# Side-chain mutations in a minibinder against a bacterial secondary thiamine-phosphate synthase enzyme

The starting design was a 68-residue minibinder that laid its first strand along a strand of the target, a bacterial secondary thiamine-phosphate synthase enzyme, with its first helix packed alongside. All structures and effects on binding described here were computed, so they are plausible estimates and not measurements.

Target sequence: MSHPDNERERMSKSSTVTAREKPVEDVASARAGGLTIHGETIIVQTDQRVELVDLTNRVMEYVRRFNIREGLVSLWSMHTTCALFINEFQTALLSDIKRFLEQMVARDAEWMHNNPQHSDCDRMNADSHLRALILGHNLTLQVSGGEVVLGQWQRILMAELDGPRARSLRIQIFGVS

Starting binder sequence: GRTWREDDRAAMEVLRDFIRENGLDPNKDYIYLEEVDRDEDGEPIFEVIVIDKSDPDQRDRDFRVRQR

This is the structural model for those sequences.
Amino acid sequence: MSHPDNERERMSKSSTVTAREKPVEDVASARAGGLTIHGETIIVQTDQRVELVDLTNRVMEYVRRFNIREGLVSLWSMHTTCALFINEFQTALLSDIKRFLEQMVARDAEWMHNNPQHSDCDRMNADSHLRALILGHNLTLQVSGGEVVLGQWQRILMAELDGPRARSLRIQIFGVS
Amino acid sequence: GRTWREDDRAAMEVLRDFIRENGLDPNKDYIYLEEVDRDEDGEPIFEVIVIDKSDPDQRDRDFRVRQR
Repeated sequence: MSHPDNERERMSKSSTVTAREKPVEDVASARAGGLTIHGETIIVQTDQRVELVDLTNRVMEYVRRFNIREGLVSLWSMHTTCALFINEFQTALLSDIKRFLEQMVARDAEWMHNNPQHSDCDRMNADSHLRALILGHNLTLQVSGGEVVLGQWQRILMAELDGPRARSLRIQIFGVS
Repeated sequence: GRTWREDDRAAMEVLRDFIRENGLDPNKDYIYLEEVDRDEDGEPIFEVIVIDKSDPDQRDRDFRVRQR
């Protein structure tokens, strides 16, 4: 007795092809003489309460500085109102992302974190915390062929959700050269 | 040695002072601070990177700044 859902569940058979400037190595695991780890803080100054910042070039330059050929990069936001995520960087889409967050988490809703009877935080920023919760606070990225592995339209984005502020991000790379 | 919180605070102070002293405007520029080296005493040397928001693909200015 065959299952009735097999053909219709495969409606979209084509996948968007992801291109790299360099091919991923055929051998992604090898016994190396040593793994190395580098880590540092990147400080980003923001200008607006809600602001999307493209970090892609900064991360790529960080990887190149240590000449890591195969490995991982970890990015970690050190603030509960500053997020990290992957998306396309295009003016209309950035506006849509901000509008989406506004629609999902209204700033003027009755959030208990904003209520002085329930919280001594005076930033009135419950929306900022909840929006950050939706987007996430960290990214793990692969490094192969000496480059960060990203799809053609993927950018590494930081969301400032309670700015303007200086925002602290930790970046750590480990791998082999 | 220093904790990440202490290094973090020092780096934020360096950036804040640099922005003020050089009249930088975060409305016009993306402004980043990164540690790029350490001196002979082990103190961080920072680089402040300023990129014109109207032309973000072109790096505008880089400055090396010592911790104060």

Binder I31 and L33 formed backbone hydrogen bonds with target Q45 and I43, while binder M12, L15 and I19 covered the same stretch from the helix. Salt bridges joined binder E34 to target R58 and binder K53 to target E51. Each step mutated the binder and was compared with the baseline, the best design up to that point.

## Step 1: D8L

Binder D8, in the helix, hydrogen-bonded to target S168. The D8L variant's predicted affinity for the target decreased, and the baseline stood. The variant could not be placed reliably, but leucine's side chain cannot hydrogen-bond, which may explain the loss.

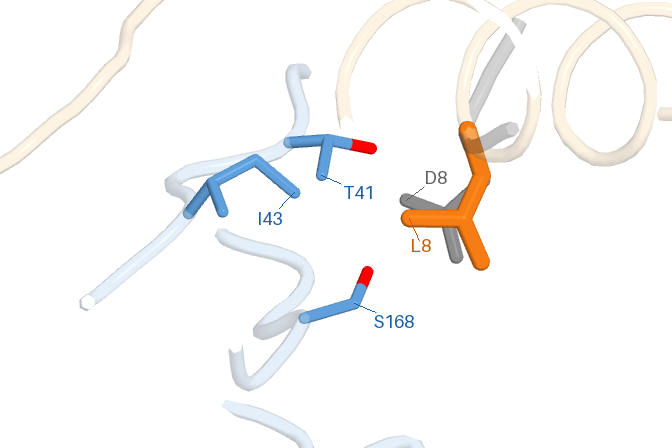
D8L overlaid on the earlier pose near target T41, I43 and S168, with the old side chain gray, the new one orange and target residues blue. Only one of the repeated predictions is pictured each time, with dashes for its possible hydrogen bonds; a bond that most other predictions lack is treated as absent in the text.

## Step 2: M12Y

Binder M12, a helical turn further on, packed against target I43, A166 and S168. With M12Y, the binder was expected to bind less tightly, so methionine stayed. No dependable binding geometry emerged. A rigid ring may fit poorly where a flexible chain had settled.

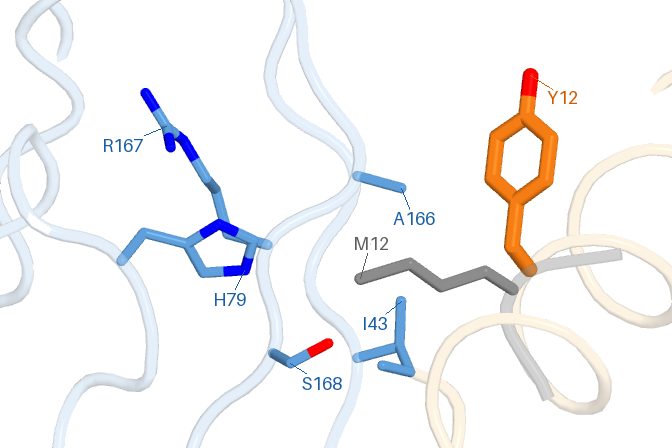
M12Y beside target I43, H79, A166, R167 and S168.

## Step 3: D8E+D60E

Binder D8 bonded to target S168, whereas D60, in a binder loop, had no consistent partner. Against the baseline, D8E+D60E was predicted to be stronger, and both mutations were carried forward.

E8 kept the hydrogen bond and also packed against target S168. E60 formed a salt bridge with target R58, although it lay near the like-charged target E61. Elsewhere, binder Y30 lost contact with target V53. The longer acids probably reached their partners more easily, but neither could be credited alone.

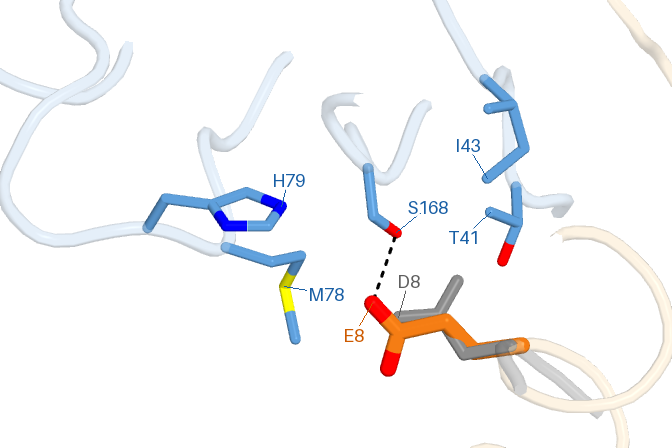
D8E with target T41, I43, M78, H79 and S168.

## Step 4: L33K

Binder L33, in the first strand, met target I43 through both backbone and side chain. Modelled binding deteriorated sharply after L33K, which was discarded. The variant's placement was uncertain. Putting a charge against isoleucine probably disrupted the hydrophobic packing that supported the paired strands.

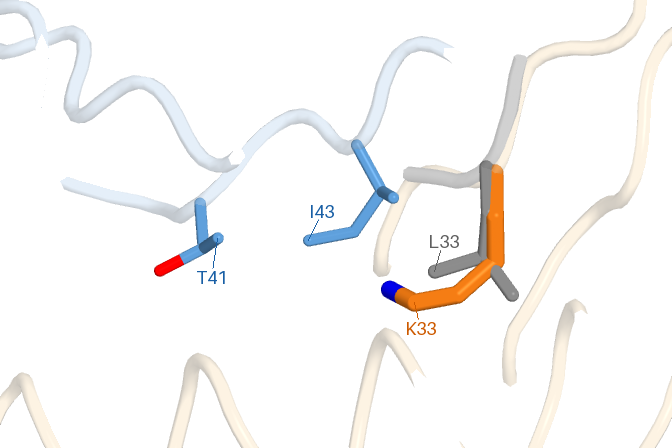
L33K superimposed on the earlier pose, with target T41 and I43.

## Step 5: Y30R

Binder Y30, in the first strand, no longer had a stable target contact. The Y30R variant's computed affinity increased, making it the baseline. R30 hydrogen-bonded to the backbone of target Q45, formed a salt bridge with target E51 and lay against target V53. Arginine appeared to suit this mixed patch by combining an aliphatic stem with a charged tip.

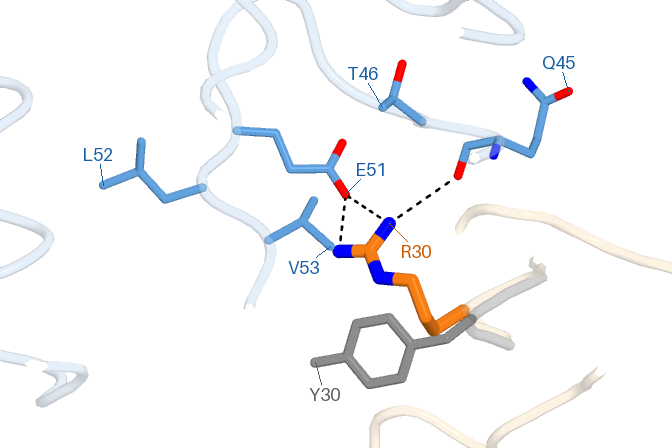
Y30R among target Q45, T46, E51, L52 and V53.

## Step 6: K53R+P56M

Binder K53 now formed its salt bridge with target D47, while P56, in the same binder loop, made no persistent contact. With K53R+P56M, the binder was expected to bind far less tightly, and the pair was dropped. No reliable complex was obtained. Since arginine preserved the charge, altered loop shape was a possible cause, though the two effects were not separated.

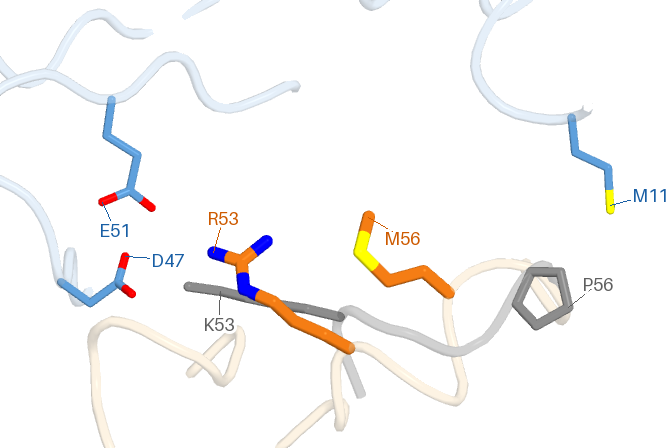
K53R+P56M overlaid on the earlier pose, with target M11, D47 and E51.

## Step 7: V36I

Binder V36, in the first strand, only grazed target R65. V36I and the baseline were predicted to be about equivalent, so valine remained. Isoleucine made the same marginal contact, suggesting that an extra methyl group had little to engage there.

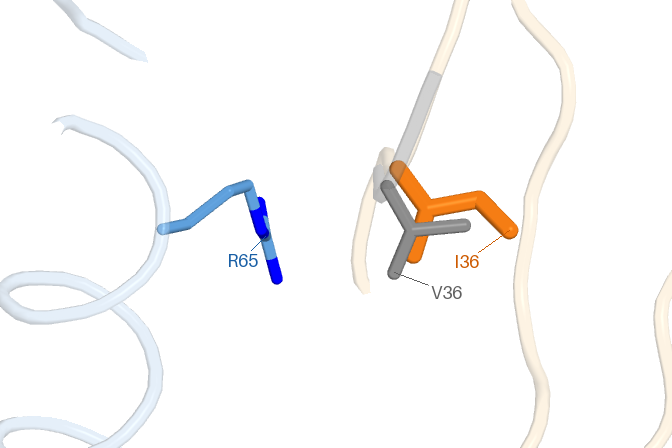
V36I next to target R65.

## Step 8: I31P+I49L

Binder I31 paired with the backbone of target Q45, and I49, in the binder's second strand, rested against target R58. Predicted binding deteriorated greatly after I31P+I49L, and neither mutation was kept.

P31 retained a backbone bond and packed against target Q45, but L49 only brushed target R58. Binder P26 shifted from target Q45 to D47, and binder A11 and M12 lost contact with target I43 and S168, respectively. Proline, which lacks an amide hydrogen, may have distorted the strand, although I49L could also have contributed.

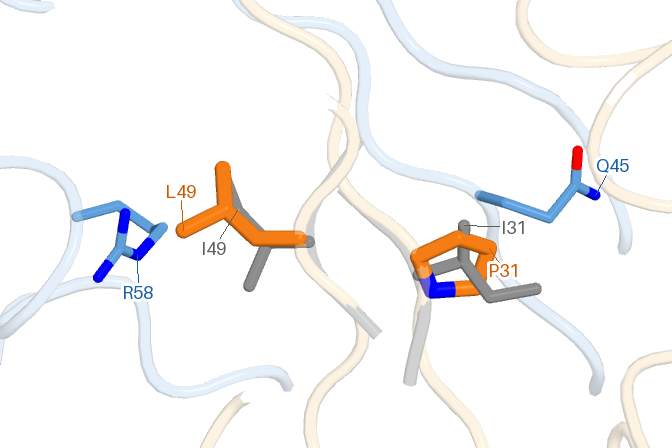
I31P+I49L with target Q45 and R58.

## Step 9: I19S+E60Q

Binder I19 packed from the helix onto target Q45, and binder E60 paired with target R58. The I19S+E60Q variant's predicted affinity decreased steeply, leaving the baseline unchanged.

S19 had no lasting contact, and Q60 replaced the salt bridge with a hydrogen bond. Binder M12 lost target S168, and binder Y32 lost a hydrogen bond to the backbone of target D54. Reduced packing, weaker charge attraction or both could have been responsible.

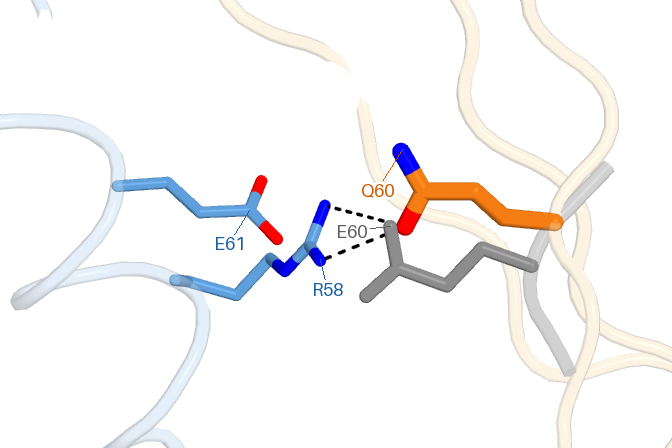
E60Q beside target R58 and E61.

## Step 10: I19H

Binder I19, resting on target Q45, was next mutated alone. With I19H, the binder was expected to bind much less tightly, so isoleucine was retained.

H19 held no steady contact, binder M12 lost its packing against target I43 and S168, and binder E8 no longer packed against target S168. New contacts from binder P26 and R30 to target D47 did not compensate. Together with the serine variant, this suggested that a nonpolar residue at position 19 helped seat the helix.

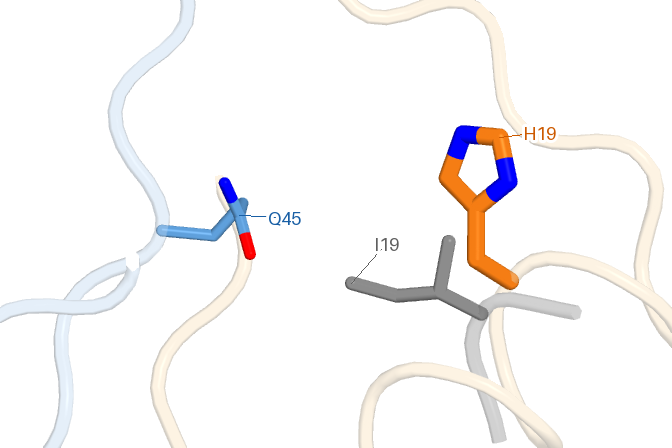
I19H near target Q45.

## Step 11: K53L

Binder K53 supplied its loop's salt bridge to target D47. Relative to the baseline, K53L was computed to be far weaker and was set aside. Its position on the target was unresolved. Leucine cannot form a salt bridge and was probably a poor neighbor for the acidic target D47 and E51.

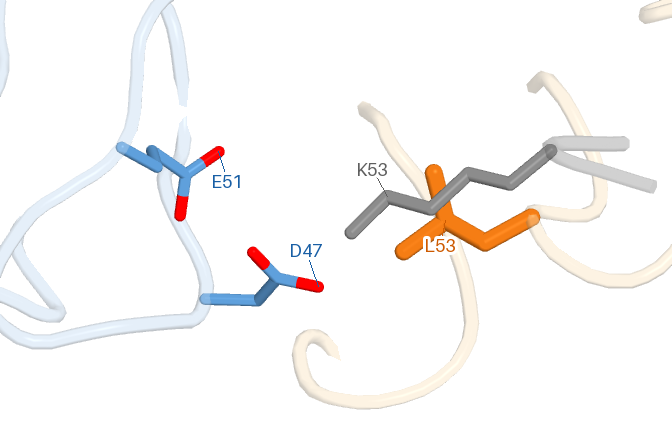
K53L with target D47 and E51.

## Step 12: Y32W+E35Q

In the first strand, binder Y32 lay against target V44, V53 and R58 and hydrogen-bonded to the backbone of target D54. Binder E35 made a backbone hydrogen bond to target R65. Modelled binding deteriorated markedly after Y32W+E35Q, and the pair was rejected.

W32 added packing against target L55 but lost the bond to target D54, while Q35 exchanged target R65 for backbone pairing with target T41. Losing the tyrosine hydroxyl or the glutamate charge may have outweighed these gains, but the contacts did not settle the cause.

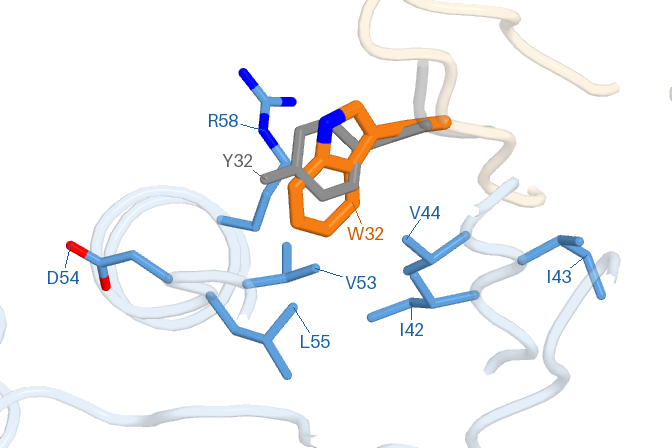
Y32W among target I42, I43, V44, V53, D54, L55 and R58.

## Step 13: P56I

Binder P56 sat in a loop without a regular target partner. The P56I variant's expected affinity decreased greatly, and proline stayed. No trustworthy placement resulted, and direct contacts did not explain the loss. Proline may have stiffened the loop carrying binder K53, which would also fit the K53R+P56M result.

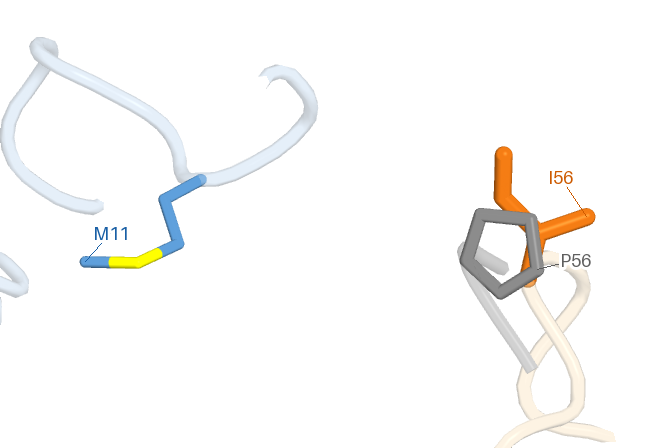
P56I shown with target M11.

## Step 14: D62R

Binder D62, in the third strand, did not consistently touch the target. With D62R, the binder was expected to bind more tightly, and this became the baseline. R62 formed a salt bridge with target E61, which presumably outweighed repulsion from the nearby target R58.

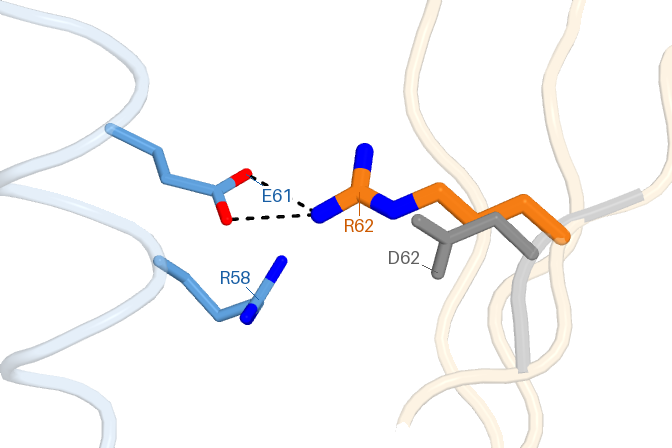
D62R beside target R58 and E61.

## Step 15: L15F

Binder L15, in the helix, contacted target I43. Compared with the baseline, L15F was predicted to be stronger and was adopted. F15 spread across target I43, Q45 and A166, although binder E34 stopped packing against target I42. The broader ring probably covered this surface more completely.

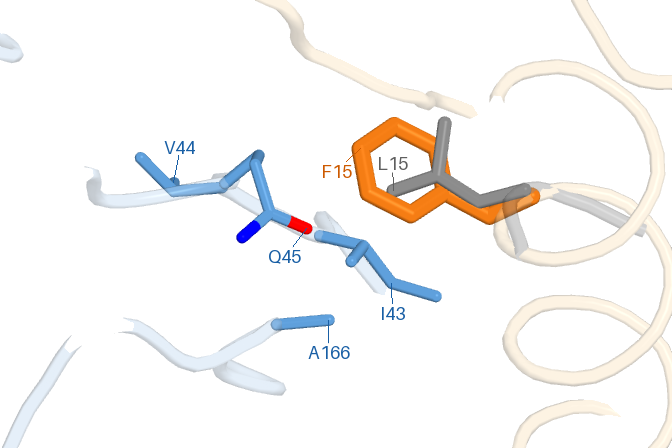
L15F with the old binder overlaid on the new pose, near target I43, V44, Q45 and A166.

## The combined design: D8E+L15F+Y30R+D60E+D62R

The best design carried these five mutations. It had a confidently modelled interface and was predicted to bind far better than the start.

Final binder sequence: GRTWREDERAAMEVFRDFIRENGLDPNKDRIYLEEVDRDEDGEPIFEVIVIDKSDPDQRERRFRVRQR

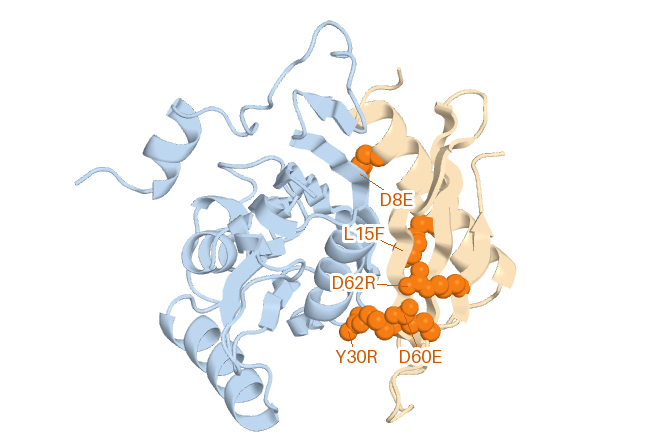
The whole final complex, with the target pale blue, the binder pale orange and side chains that differ from the start as orange spheres.

The predictions favored a binder strand paired with target I43 and Q45 through L33 and I31, with tyrosine between them. On the binder helix, they favored flexible methionine at 12, phenylalanine at 15, isoleucine at 19 and a hydrogen-bonding acid at 8 facing target S168. Around this core, long charged side chains were preferred: binder R30, K53 and R62 for target E51, D47 and E61, respectively, and binder E60 for target R58, although E60 was never tested alone.

The predictions argued against leucine at binder positions 8 or 53, tyrosine at 12, polar residues at 19, lysine at 33 and replacement of P56. Proline at 31 and tryptophan at 32 also looked best avoided, though each was seen only alongside another mutation.